# Antibody substitutions against a DUF402 protein

The surface this antibody covers is mostly one face of a helix, with charged residues along one stretch and more hydrophobic ones further on, flanked by a strand and a second, acidic helix. It belongs to a DUF402 domain-containing protein from Chloroflexota.

Target sequence: MIASGEWNRHPELTDYRAEWLSDLLVERATCAPNAAVRRINHYIVAAPGYIWFRFWLANGQHVIEKYFDNLGRVIGMYARIGMALPHRGRGFTMLNLLLGLWITEDARVTVLHEEEFDEAVKTGIISPVEAEHAEQQIRELTLAIAGRRYPPPIVRNLALMTPDHDVA

Starting antibody Fv: VH: EVQLVQSGAEVKKPGESLKISCKGSGYDFDDRYLGWVRQMPGEGLEWLGIIYPDDNITKYSPSFQGQVTISVDKSINTAYLHWSSLKASDTAMYFCAREKLFYTPPGPRPYGFDPWGQGTLVTVSS VL: EIQMTQSPSTLSASVGDRVTITCRASQSILRFLAWYQQKPGKAPKLLIYKASNRLSGVPSRFSASGSGTEFTLTISGLQPDDFATYYCQQDLYLPFAFGQGTKVEIK

The predicted pose of the binder on its target:
Amino acid sequence: MIASGEWNRHPELTDYRAEWLSDLLVERATCAPNAAVRRINHYIVAAPGYIWFRFWLANGQHVIEKYFDNLGRVIGMYARIGMALPHRGRGFTMLNLLLGLWITEDARVTVLHEEEFDEAVKTGIISPVEAEHAEQQIRELTLAIAGRRYPPPIVRNLALMTPDHDVA
Amino acid sequence: EVQLVQSGAEVKKPGESLKISCKGSGYDFDDRYLGWVRQMPGEGLEWLGIIYPDDNITKYSPSFQGQVTISVDKSINTAYLHWSSLKASDTAMYFCAREKLFYTPPGPRPYGFDPWGQGTLVTVSS
Amino acid sequence: EIQMTQSPSTLSASVGDRVTITCRASQSILRFLAWYQQKPGKAPKLLIYKASNRLSGVPSRFSASGSGTEFTLTISGLQPDDFATYYCQQDLYLPFAFGQGTKVEIK
Repeated sequence: MIASGEWNRHPELTDYRAEWLSDLLVERATCAPNAAVRRINHYIVAAPGYIWFRFWLANGQHVIEKYFDNLGRVIGMYARIGMALPHRGRGFTMLNLLLGLWITEDARVTVLHEEEFDEAVKTGIISPVEAEHAEQQIRELTLAIAGRRYPPPIVRNLALMTPDHDVA
Repeated sequence: EVQLVQSGAEVKKPGESLKISCKGSGYDFDDRYLGWVRQMPGEGLEWLGIIYPDDNITKYSPSFQGQVTISVDKSINTAYLHWSSLKASDTAMYFCAREKLFYTPPGPRPYGFDPWGQGTLVTVSS
Repeated sequence: EIQMTQSPSTLSASVGDRVTITCRASQSILRFLAWYQQKPGKAPKLLIYKASNRLSGVPSRFSASGSGTEFTLTISGLQPDDFATYYCQQDLYLPFAFGQGTKVEIK
């Protein structure tokens, strides 16, 4: 499960903000001074002062995160693979299907978490229908990224200069 | 019967233009990716690019970007591969191929390419 | 661009033999791998889709397996019709790269 607002309760994050932009939700948080170093595809994406963005696109059907270092330089993006769940009120929840795409600034793409995904399918945690959805969503995104139709401009063009602006 | 029928063999000189064709029948031409593949004499298969005929969105392999143009005429269910100025190194067999769909829950899924056209031999020599 | 490497490049075999062709991807392509058979002067034919599934009409002596970066095509009980060149192709990342091919020749 991945849910909007969870970063507001995360002990290693601070300065949580969320903004509704027409048909999408943008969340932002800053890694606290006590934040542990964390990596995605060998890139450091969490350390003190690092900045996280999460975009809920297409009414919560697509989740993509954008990571910045403590100087506001782009590290990369991570597209999470899953299925939008029913929600009440303002917010989104996604069934996490484990696979994800790491996307570099030069648009190189790497699929991640295949071993965890395969184990989840083998043990029945992920159903055959959910597995087909996950694999097809991956392929749709790789084609869209190659054609520069994904991520959308609001994600792709987001840039920070410490302390030049915040999305609120 | 689903078929892709390609135009006949071409013999050309360097610097000439050429457009070869691939006509689809027996399926909804507008609703399937169609791709072009090159095979140089005695060599393997090389992917050139694909087009989705309904919206004309085209994606090229980086090594072929700017060297050929892929297009469609939806009114006659035909895809084209076009050179504005041929080079001797363009001598090859050229195939078109259609994205293969498999109908599984929750809906159709593309895997691989089938059918293929019969090929068009293009020879470019002085 | 994903590099697809086939081995061996050429394979000599007799009718009735079991042959195995290997395809390696430079990064994970999940199960987005197809196998094609091509005879001289002819278009390739799709044999296997999604790494392991035979296309309708493909003889059961063809089998395939793999995921991630390592894939195999096996022909059990080679027949005269099976002497051809075989290509793997990944269809996850553009460009949909092919392996360089494996020619299966009569010994």

Numbering runs sequentially along each chain, not by an antibody scheme. However plausible, the structures and binding effects here are computed predictions, not measurements.

At the start, the light-chain loops reach from the target's strand at V109 and V111 across to its main helix, while CDR-H3 meets that helix at E132, Q136 and R139. Each trial alters the best design so far, called the template, and is compared with it.

1. What does light-chain L30N+K50Y do in CDR-L1 and CDR-L2? Predicted affinity is far lower. In the template, light-chain L30 rests against target L99, V111 and E114, and light-chain K50 forms salt bridges with target E132 and E135. The variant cannot be placed reliably. Losing hydrophobic packing, positive charge or both could be responsible.

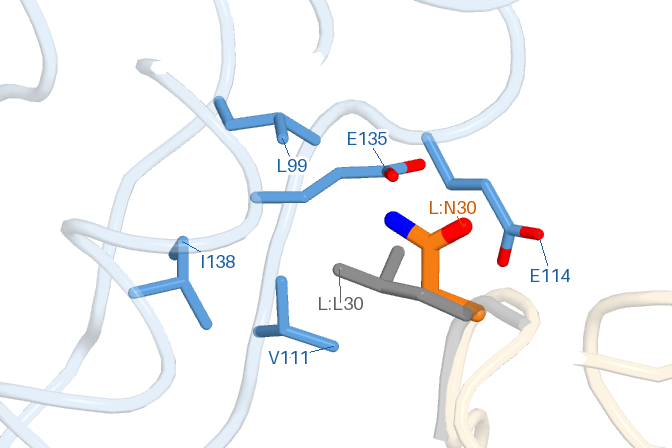
Light-chain L30N overlaid on the template's pose, with the old side chain gray, the new one orange, and target L99, V111, E114, E135 and I138 blue. The close-ups each come from a single predicted structure, whose polar contacts are dashed; the text counts only contacts that most of the models share.

2. How does light-chain R31P fare in CDR-L1? It ranks far worse. The arginine pairs with target D118 and E135, whereas the proline variant has no trustworthy binding geometry. Proline removes the charge and restricts the backbone, and either change might unsettle the loop's fit.

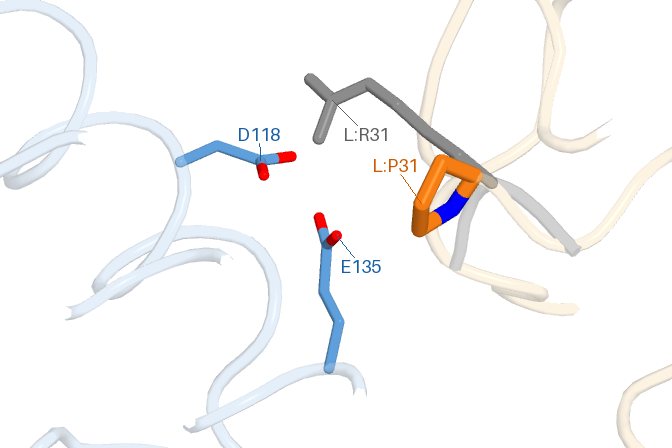
Light-chain R31P beside target D118 and E135.

3. What follows from heavy-chain R109Q in CDR-H3? Predicted affinity is about the same, so the template stays. Glutamine lies against target Q136 as arginine does, and heavy-chain P106 picks up a contact with target H133. The positive charge seems dispensable in this setting.

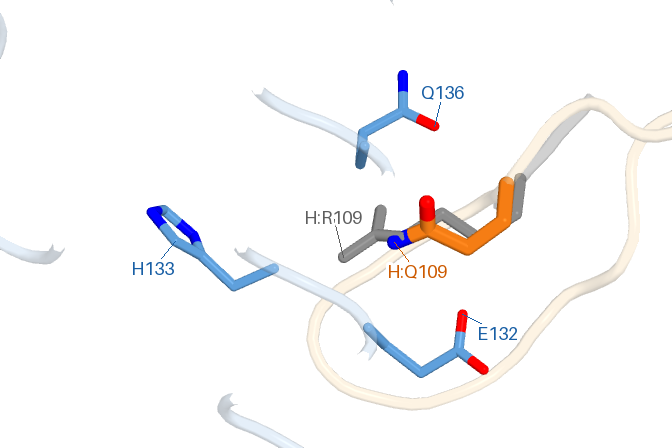
Heavy-chain R109Q with target E132, H133 and Q136.

4. Does heavy-chain D28S in CDR-H1 make a difference? It is predicted to bind better and becomes the template. Neither the aspartate nor the smaller, neutral serine touches the target consistently, and heavy-chain P110 loses its packing against target R139. The contacts do not explain the gain.

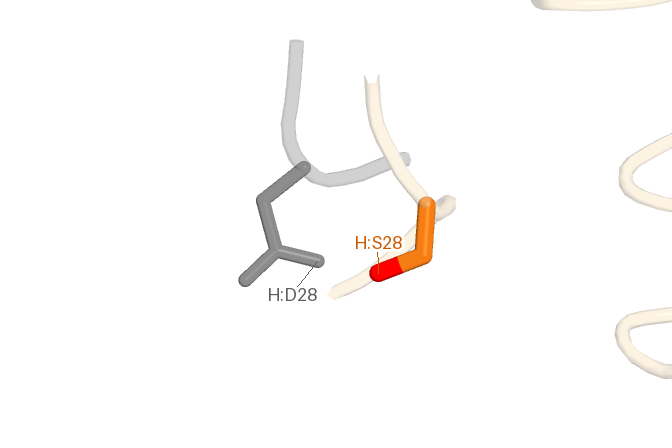
Heavy-chain D28S, with no target residue near enough to draw.

5. What about heavy-chain Y111S in CDR-H3? This variant ranks worse. Tyrosine hydrogen-bonds to target E132, while serine makes no lasting contact. Both carry a hydroxyl, but serine is probably too short to deliver it.

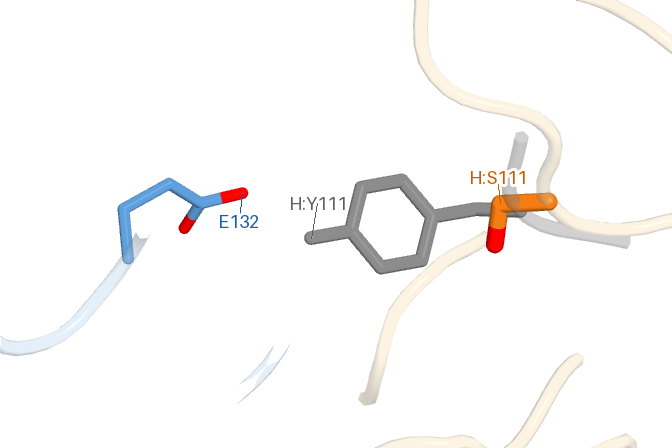
Heavy-chain Y111S and target E132.

6. How does CDR-H3 respond to heavy-chain E99H+P108G? The pair is computed to be strongly unfavorable. In the template, heavy-chain E99 forms a salt bridge with target R139, and heavy-chain P108 only grazes target Q136. No dependable arrangement emerges for the variant. The lost charge pair is a plausible cause, though glycine could also loosen the loop.

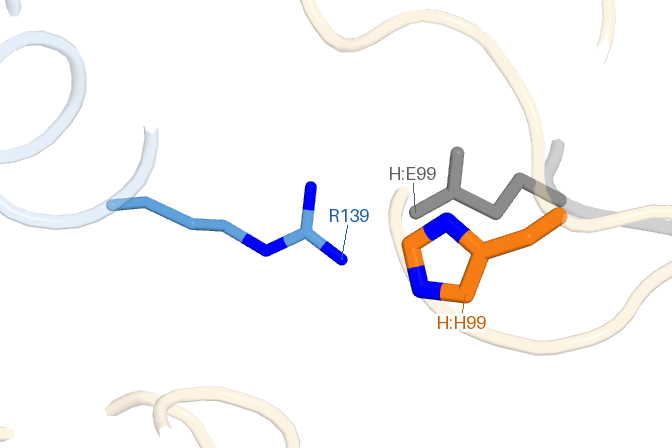
Heavy-chain E99H overlaid on the template's pose near target R139.

7. What happens with light-chain S28K+F32H in CDR-L1? The design is predicted to bind far worse. Light-chain S28 normally hydrogen-bonds to target E114, and light-chain F32 lies against target E135 and R139. The new contacts are uncertain. Lysine may be too long, or histidine a poor substitute for the nonpolar ring, but their effects cannot be separated.

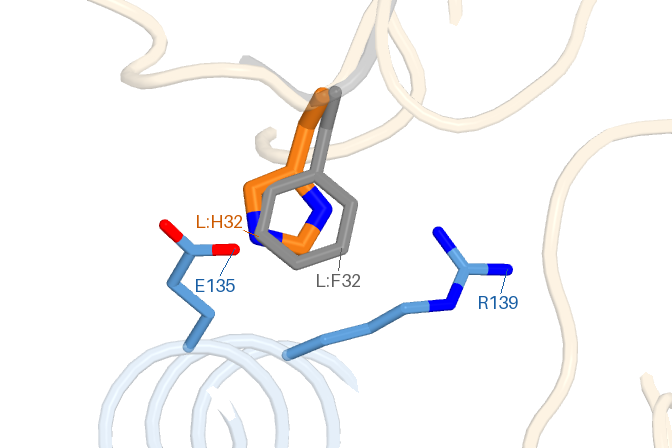
Light-chain F32H alongside target E135 and R139.

8. Where does heavy-chain I57F in CDR-H2 land? Predicted affinity is higher, and the substitution joins D28S in the template. Isoleucine touches target R149, whereas phenylalanine settles against target A146 and G147 near the helix's end. Those small residues probably leave a shallow surface that suits a flat ring.

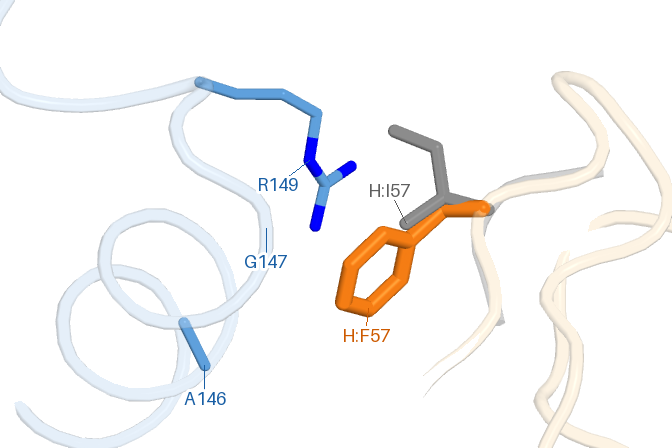
Heavy-chain I57F with target A146, G147 and R149.

9. What comes of heavy-chain P110E+Y111L in CDR-H3? It ranks far below the template. The original proline brushes target R139 and the tyrosine hydrogen-bonds to target E132, but the variant's placement is unresolved. Leucine's side chain cannot make that bond, and glutamate replaces a backbone restraint with a negative charge. Either might contribute.

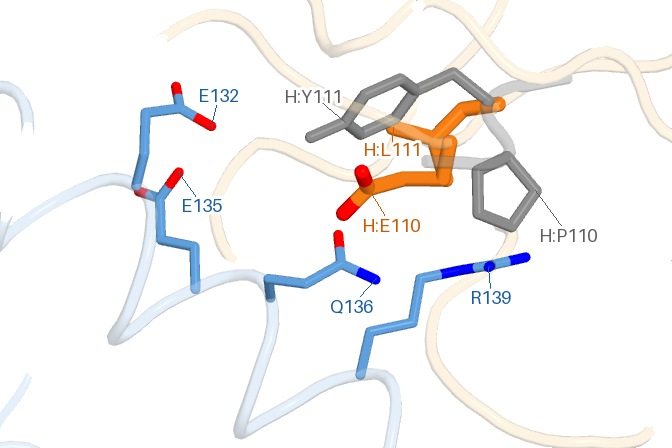
Heavy-chain P110E+Y111L among target E132, E135, Q136 and R139.

10. Does light-chain D91E in CDR-L3 change the prediction? It ranks about level and is not kept. The backbone hydrogen bond to target R139 survives, while the salt bridge to it disappears, as does a hydrogen bond from heavy-chain Y33 to target R149. This suggests the backbone contact matters more here than the acid's exact reach.

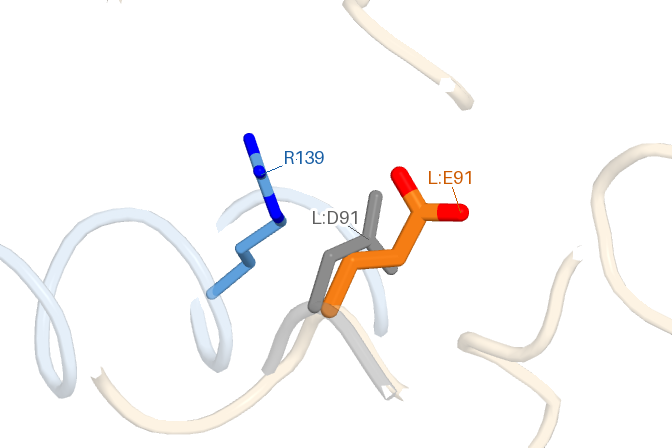
Light-chain D91E next to target R139.

11. How does heavy-chain P106A + light-chain Y93F fare in the two CDR3 loops? The pair ranks better, and both enter the template. Heavy-chain P106 skims target Q136, whereas its alanine replacement packs against target E132. Light-chain F93 keeps the tyrosine's contacts with target V109 and T142 but loses its hydrogen bond to the target V111 backbone. Elsewhere, heavy-chain T104 gains packing against target E132, heavy-chain R109 loses it, and heavy-chain Y33 loses its bond to target R149. A better-seated CDR-H3 may help, but neither substitution can take the credit alone.

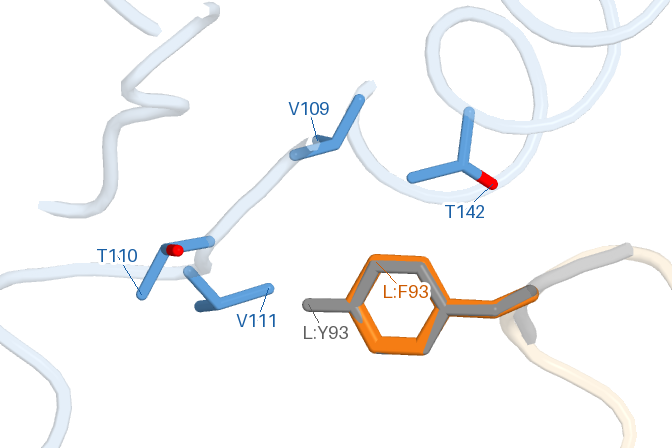
Light-chain Y93F with target V109, T110, V111 and T142.

12. What is the effect of light-chain L92D in CDR-L3? Predicted affinity is much lower. Leucine nestles against target I138, R139 and T142, and its backbone hydrogen-bonds to T142. With aspartate, no convincing complex is found. Burying a charge in this partly nonpolar spot is probably costly, even with an arginine nearby.

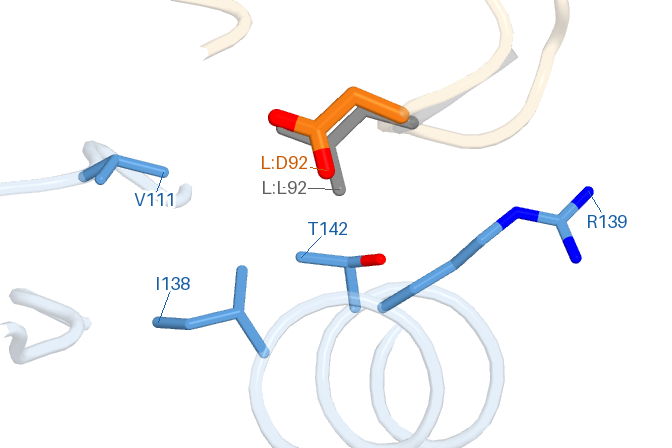
Light-chain L92D overlaid on the template's pose, with target V111, I138, R139 and T142.

13. What does heavy-chain P105I+Y111D do in CDR-H3? It is computed to be roughly neutral, leaving the template unchanged. Isoleucine keeps proline's contact with target V129 and adds target P128. Aspartate loses tyrosine's bond to target E132 and finds no steady partner, while heavy-chain R109 gains a salt bridge to target E135. The new contacts may offset the loss.

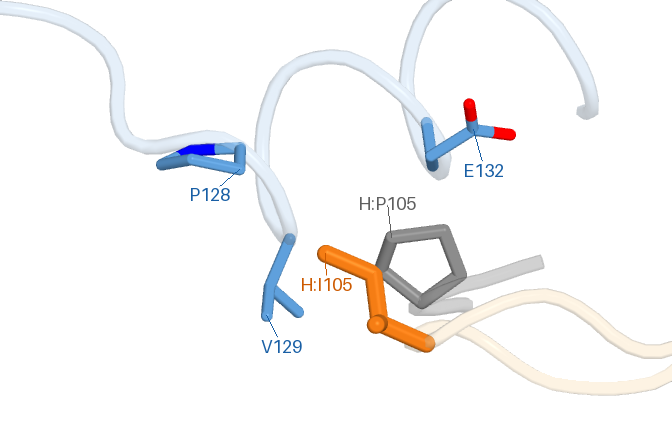
Heavy-chain P105I near target P128, V129 and E132.

14. How does light-chain L30K in CDR-L1 compare? It is predicted to bind worse. Leucine contacts target L99, V111, E114 and I138. Lysine keeps L99, meets target F117 and E135, and forms salt bridges with target D118 and E135, while light-chain G68 loses its backbone hydrogen bond to target E114. The new charge pairs apparently fail to repay the lost packing and bond.

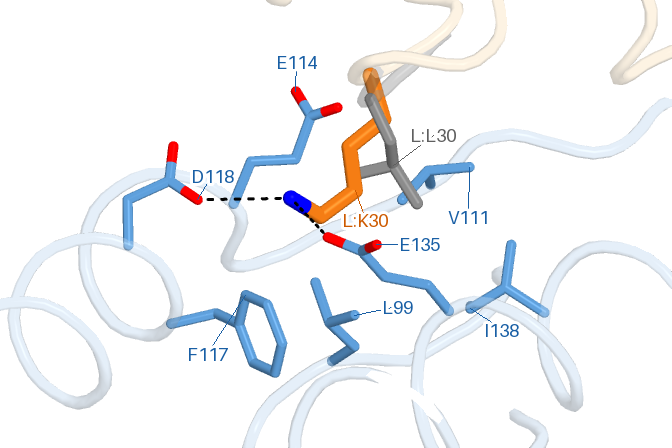
Light-chain L30K with target L99, V111, E114, F117, D118, E135 and I138.

The best design comes from trial 11 and carries heavy-chain D28S+I57F+P106A with light-chain Y93F. It ranks far better than the start, and its interface is predicted with confidence.

Final sequence: VH: EVQLVQSGAEVKKPGESLKISCKGSGYSFDDRYLGWVRQMPGEGLEWLGIIYPDDNFTKYSPSFQGQVTISVDKSINTAYLHWSSLKASDTAMYFCAREKLFYTPAGPRPYGFDPWGQGTLVTVSS VL: EIQMTQSPSTLSASVGDRVTITCRASQSILRFLAWYQQKPGKAPKLLIYKASNRLSGVPSRFSASGSGTEFTLTISGLQPDDFATYYCQQDLFLPFAFGQGTKVEIK

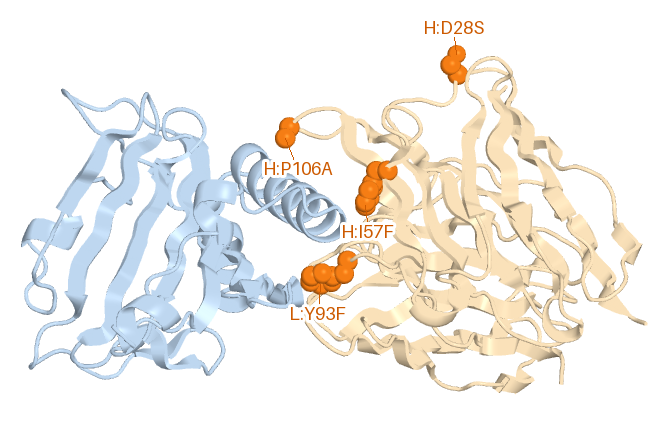
The final complex, with the target pale blue, the antibody pale orange and the changed side chains as orange spheres.

For this target, the predictions favor a binder that surrounds target R139 with an acid at heavy-chain 99, an aromatic ring at light-chain 32, a backbone hydrogen bond from light-chain 91 and a leucine at light-chain 92. Target E132 and E135 are met by a positive light-chain K50. Support for heavy-chain 99 and light-chain 32 and 50 comes only from contacts and paired substitutions. Heavy-chain Y111 appears useful for reaching target E132, although other contacts may compensate for it.

Around this charged center, the predictions favor hydrophobic side chains: leucine at light-chain 30, a ring at light-chain 93 and phenylalanine at heavy-chain 57, with the untested light-chain L94 and F96 covering target L143. They argue against proline at light-chain 31, possibly for backbone reasons, since R31's salt bridges are not among the final design's contacts. They also argue against trading light-chain L30 or L92 for a charged residue just because an opposite charge lies close by.